# Reshaping a nanobody against a HIT family protein

The target was a HIT family protein from Gammaproteobacteria.

Target sequence: MSEFELDSRLATDSVLVAEGPLSQVRLMNDERYPWLILVPRLSGVTEWIDLDGEQQDKLRTELNRACKALKGTDGVEKINIGSLGNIVRQLHFHVIGRHVGDPAWPGPVWGQGQAHRFDPEVLAERVALWKERLGYSPQP

Starting nanobody, numbered sequentially rather than by an antibody scheme: EVQLVESGGGVVQPGGSLRLSCVASRIRYSSNILAWYRQTPGNQRDWLATITRRGETNYADSVKGRFTVSRDNAKNTVYLQMNSLRPEDTALYYCRDLFFGYWGQGTLVTVSS

Every structure here, and every gain, loss or tie, was estimated by computation rather than measured.

## The CDR loops and the target's Arg126 helix

The first mutant combined R54Y and F99I. Binder Arg54 had formed a salt bridge with target Glu31 and touched His116 and the Arg117 backbone, while binder Phe99 had nestled among target Pro34, Thr73, Arg126, Leu129 and Trp130. The mutant ranked far worse than the starting design, which remained the reference, the best design so far. No reliable pose emerged, but losing either the charge pair or the ring could have been costly.

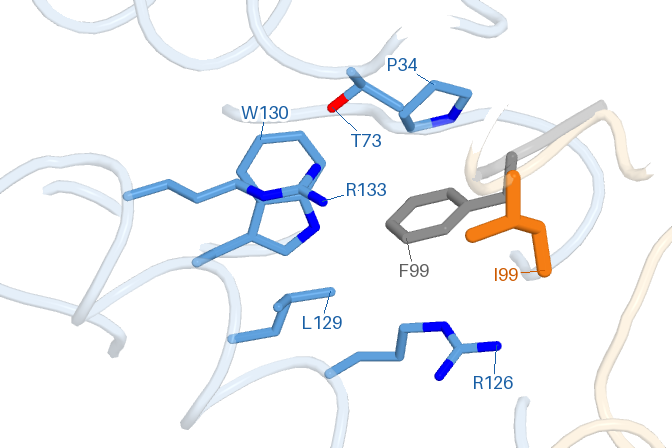
F99I overlaid on the earlier pose near target Pro34 and Trp130, with the old side chain gray, the new one orange and target residues blue. In every panel, a dashed line is a polar contact in that particular model; the discussion ignores those that don't recur across predictions.

Next came I33E and R96H. Binder Ile33 had rested against target Arg32 and His99, and binder Arg96 had engaged target Glu77 and the Asp74 backbone. The modelled interaction got much weaker, with no dependable placement. Putting a charge at a packing site, or removing one beside an acid, may explain it.

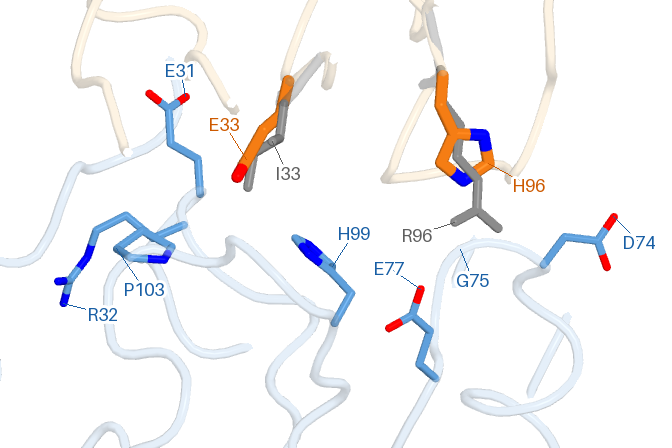
I33E and R96H overlaid on the earlier pose near target Arg32, Glu77 and His99.

Y29S and F99Y changed a CDR1 tyrosine lying against target Glu125 and the CDR3 ring beside target Trp130. This mutant ranked better and became the reference. Ser29 hydrogen-bonded to target Glu125 and Arg126. Tyr99 reached target Glu31, Tyr33 and Phe118 and hydrogen-bonded to Trp130. Either residue's new polar contacts could have helped.

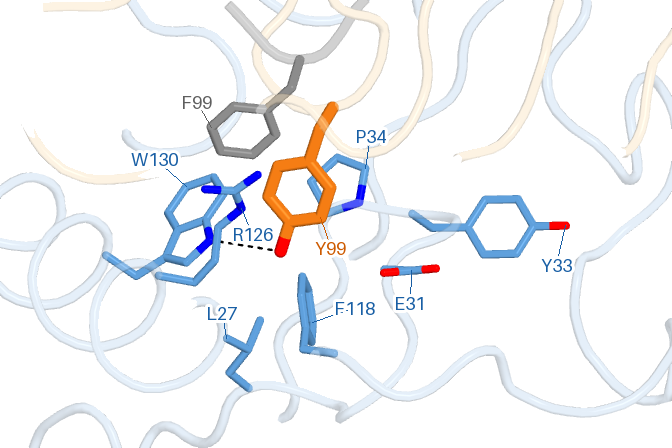
F99Y among target Tyr33, Pro34, Phe118 and Trp130.

Y99F then removed that tyrosine's hydroxyl, while F100L replaced a ring touching target Arg126, Leu129, Trp130 and Arg133. The modelled interaction got stronger, and both swaps were carried forward. Phe99 lost the bond to target Trp130, while Leu100 leaned on target Arg126 and made a backbone hydrogen bond with Arg133. Leucine may have let the loop settle differently, though the contacts offered no clear explanation.

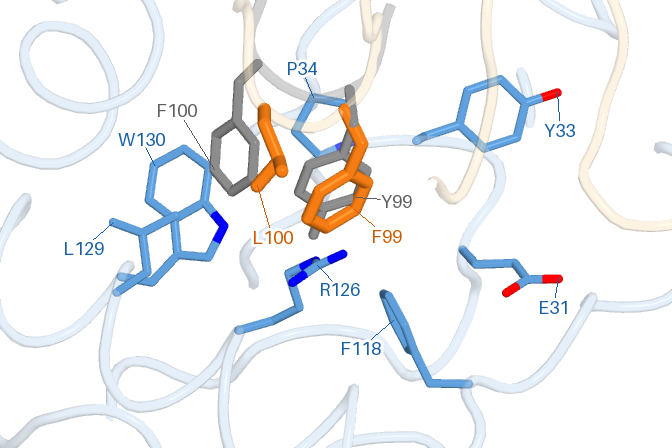
Y99F and F100L near target Pro34, Arg126 and Trp130.

## CDR2 near target Gly101 and His116

T50R and R54K both fell in CDR2, where Thr50 had hydrogen-bonded to the target's Gly101 backbone and Arg54 had lain against target His116. The pair ranked far worse and could not be placed reliably. Arginine may have been too long for a site so near the target backbone.

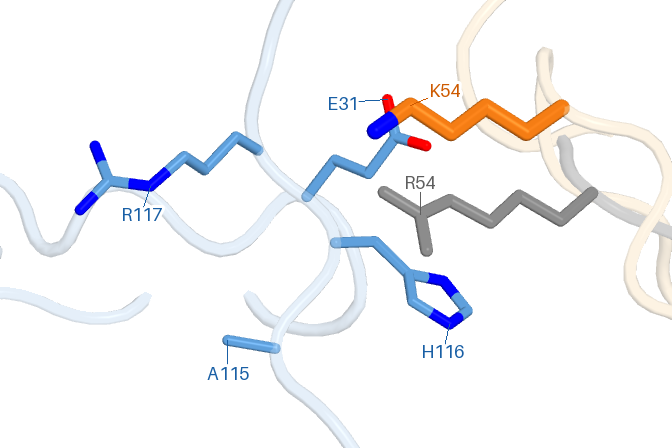
R54K near target Glu31 and His116.

Another mutant paired R54N with L98M, changing the residues against target His116 and His99, respectively. The modelled interaction weakened sharply. Both contacts survived, and Asn54 even added a hydrogen bond to target His116, but binder Asn32, Arg96 and Leu100 lost contacts elsewhere. The cost may have been spread across the interface.

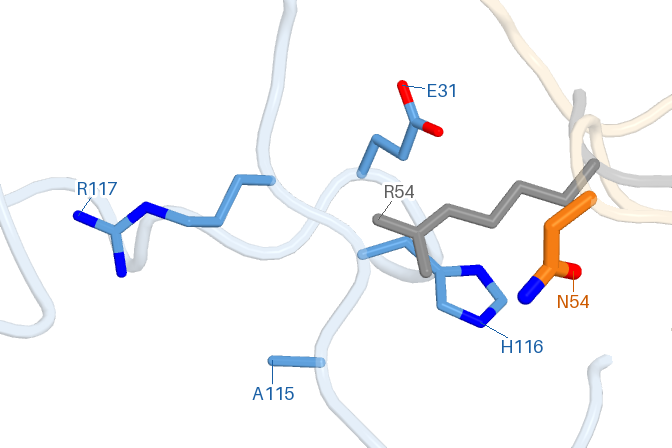
R54N beside target His116 and Arg117.

## CDR1 and CDR3 around target Phe118 and Arg126

N32T was tried with F99Y. Binder Asn32 had touched target Glu31 and Phe118 and hydrogen-bonded to Arg126, while binder Phe99 had sat among target Tyr33, Pro34, Phe118 and Arg126. Ranking better, this mutant became the reference. Thr32 bonded to the target's Glu31 backbone, Tyr99 regained its bond to target Trp130, and binder Thr52 met target Arg32. Both new side chains combined packing with hydrogen bonding, which plausibly suited this partly polar patch, but neither was tested alone here.

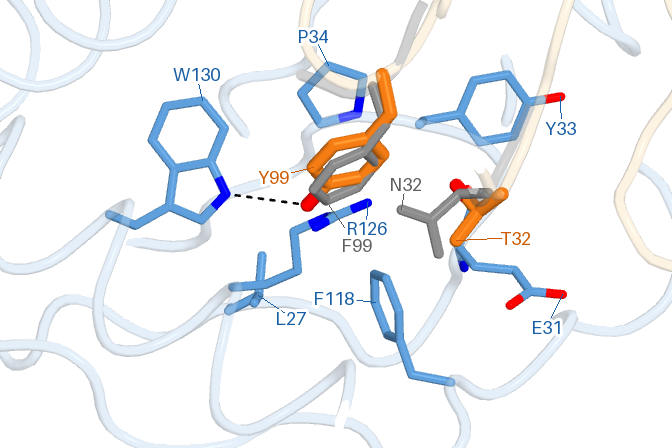
N32T and F99Y near target Glu31, Phe118 and Trp130.

S29Y and L100F restored two starting residues. Ser29 by now had no lasting contact, and Leu100 touched target Arg126. The ranking was essentially unchanged, so the reference stayed. Both rings reached target Arg126 and Leu129, and Phe100 also met target Trp130 and Arg133. Extra contact along this helix brought no evident benefit.

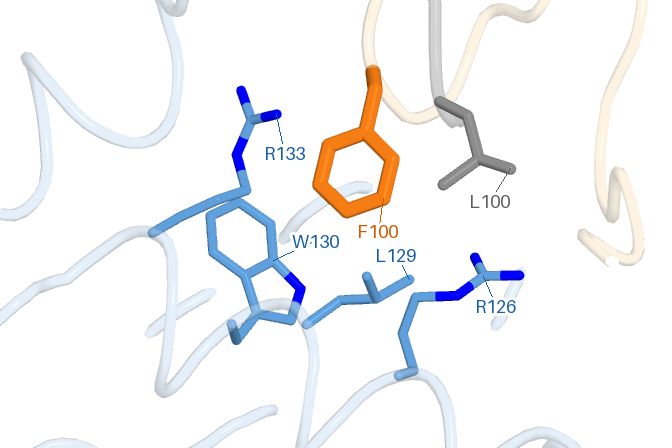
L100F beside target Arg126, Leu129, Trp130 and Arg133.

S29Y appeared again with L34M, at CDR1 positions that both lacked a stable target partner. The result was a tie, and neither swap was kept. Neither new side chain engaged the target consistently, which probably explains the indifference.

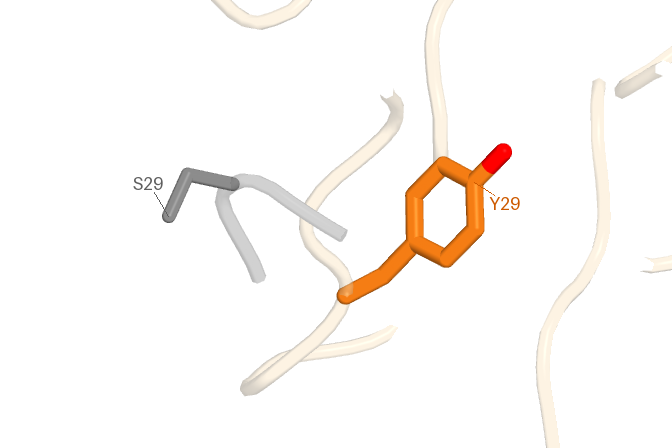
S29Y, with the old binder overlaid on the new pose and no target residue near enough to draw.

## From target Glu125 to the aromatic patch

R28Q and R54Y replaced two binder arginines, the first grazing target Glu125 and the second resting on target His116. The mutant ranked worse. Gln28 found no steady partner, Tyr54 stayed against the histidine, and binder Thr52 lost target Arg32. Removing positive charge near an acidic surface may have hurt.

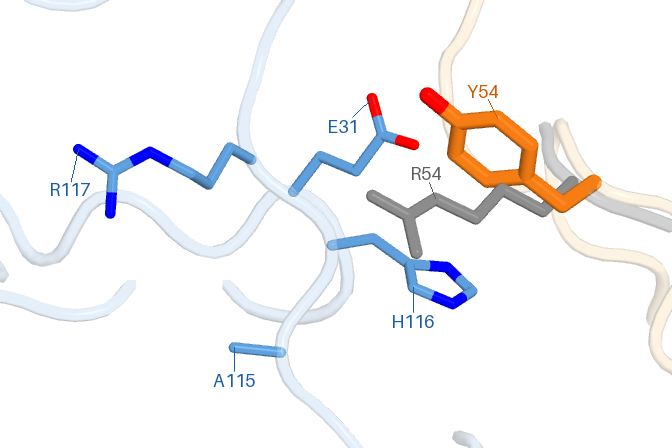
R54Y near target Glu31 and His116.

T32Y and L100D altered the threonine against target Glu31 and Phe118 and the leucine against target Arg126. The modelled interaction got weaker. Asp100 formed salt bridges with target Arg126 and Arg133, but Tyr32 held no lasting contact. Tyrosine may have been too bulky for the threonine's niche, and the new charge pairs did not guarantee a gain.

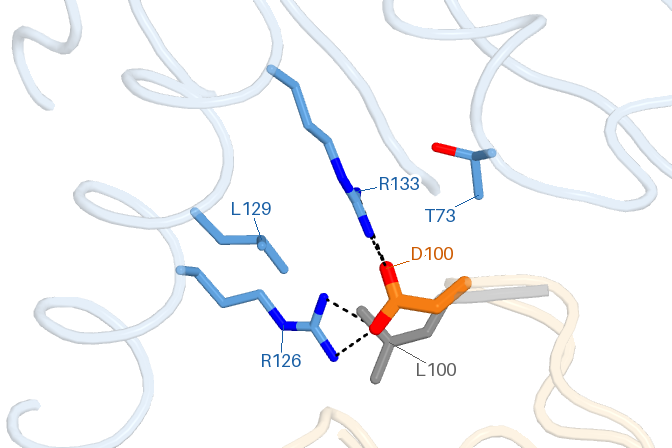
L100D near target Arg126 and Arg133.

In the N58L and Y99D mutant, one swap replaced an asparagine that only brushed target Gly101 and Asp102, and the other replaced the ring amid target Tyr33, Phe118 and Trp130. It ranked far worse, with no trustworthy pose. A short acid probably made a poor substitute for a ring among aromatic neighbours and near target Glu31.

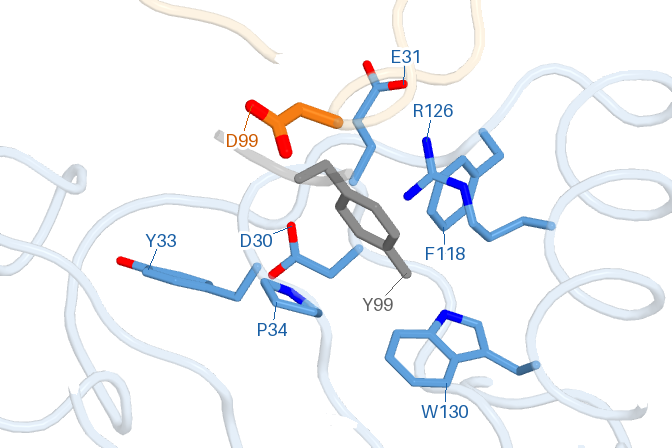
Y99D among target Glu31, Tyr33, Phe118 and Trp130.

T32I and Y99V changed two residues that shared target Glu31 and Phe118 as neighbours. A much weaker modelled interaction followed, and the pose was uncertain. Neither new side chain could hydrogen-bond, and valine would likely have left much of the ring's space empty.

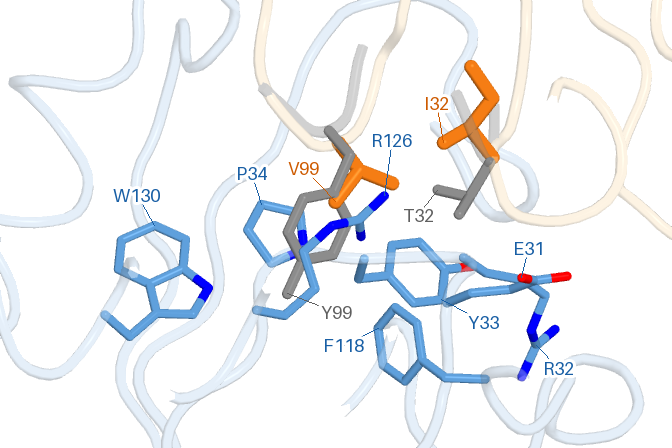
T32I and Y99V near target Glu31, Phe118 and Trp130.

## Polar contacts and the target's His99 loop

R96D and G101M lay at opposite ends of CDR3. Arg96 had hydrogen-bonded to target His99 and the Gly75 backbone, while binder Gly101 had skimmed target Asp74. The mutant ranked far worse and had no settled pose. Aspartate may have been repelled by target Asp74 and Glu77, or methionine may have crowded the loop.

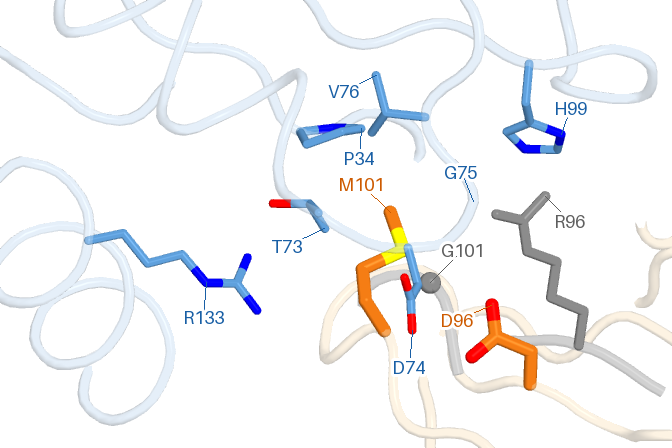
R96D and G101M near target Asp74, Gly75 and His99.

S30E came with R53H. Binder Ser30 had made a backbone hydrogen bond with target Arg126, and binder Arg53 had formed salt bridges with target Glu31 and Asp119. The ranking hardly moved, and the reference stood. Glu30 kept the backbone bond despite lying near the like-charged target Asp119, and His53 hydrogen-bonded to target Glu31. Those salt bridges therefore seemed replaceable.

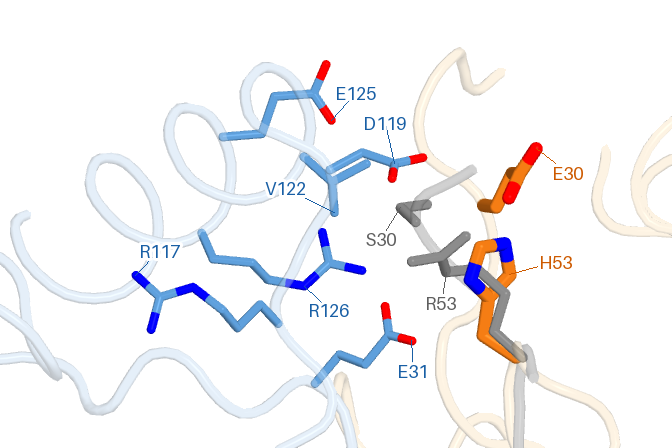
S30E and R53H near target Glu31, Asp119 and Arg126.

T50S and E56D trimmed two CDR2 side chains, one bonded to the target's Gly101 backbone and the other lying against target His116. This pair ranked worse. Ser50 kept its hydrogen bond, but Asp56 scarcely reached the histidine, and binder Thr52 lost target Arg32. Even conservative swaps apparently loosened the packing.

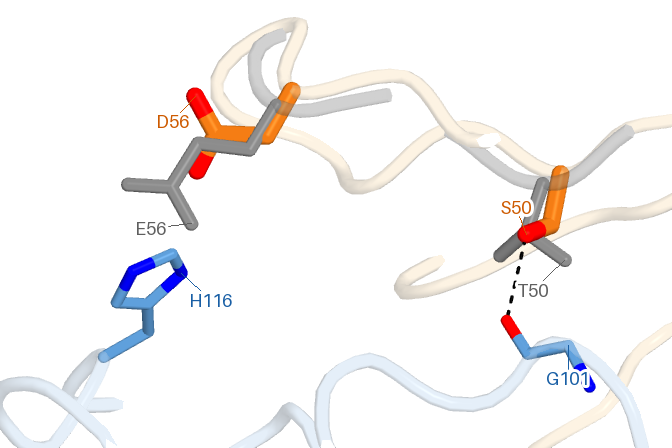
T50S and E56D beside target Gly101 and His116.

L98N and Y99R replaced the leucine against target His99 and the tyrosine bonded to target Trp130. The modelled interaction became far weaker, leaving no reliable pose to inspect. An amide and a flexible, charged side chain probably could not reproduce the original hydrophobic packing.

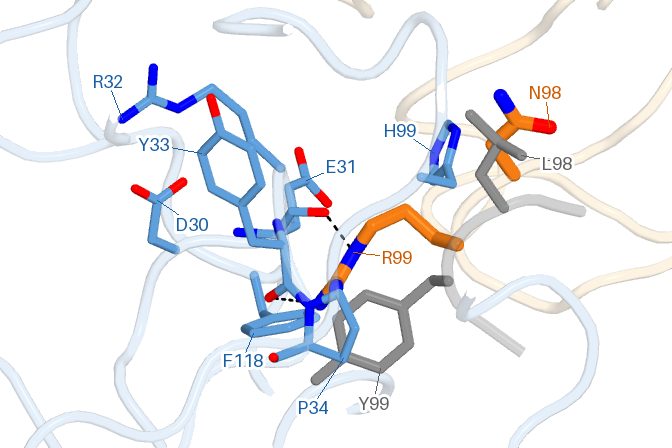
L98N and Y99R near target Tyr33, Pro34, His99 and Phe118.

## What this target wants from a binder

The best design overall was the reference established by N32T and F99Y. It carried Y29S, N32T, F99Y and F100L relative to the starting nanobody, ranked far better than it, and had a confidently predicted interface.

Final sequence: EVQLVESGGGVVQPGGSLRLSCVASRIRSSSTILAWYRQTPGNQRDWLATITRRGETNYADSVKGRFTVSRDNAKNTVYLQMNSLRPEDTALYYCRDLYLGYWGQGTLVTVSS

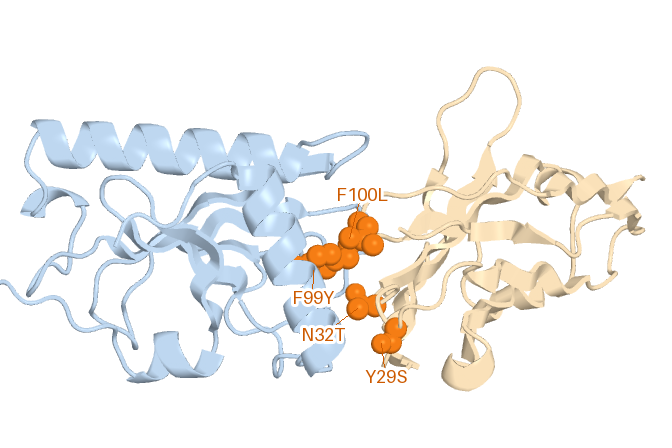
The final complex, with the target pale blue, the binder pale orange and side chains that differ from the start as orange spheres.

Because swaps came in pairs, preferences at single positions remain inferences. Most clearly, the predictions favor an aromatic ring at binder position 99, facing target Tyr33, Pro34 and Phe118. Tyrosine and phenylalanine both appeared in improved designs, whereas every mutant with isoleucine, valine, aspartate or arginine there ranked far worse. Nearby, they favor a small polar residue such as threonine at binder position 32 over tyrosine or isoleucine.

Around that core, the predictions favor keeping binder Arg96 and Leu98 against target His99, binder Thr50 at the target's Gly101 backbone, and binder Arg54 and Glu56 against target His116. Binder Ile33 also seemed best left hydrophobic. Binder positions 29, 30, 34 and 53 tolerated the swaps tried, and position 100 accepted leucine or phenylalanine. The changes to avoid, on these predictions, are removing the ring at 99, replacing the arginines at 54 and 96, and adding bulk at 32 or 50, where short side chains meet the target's backbone.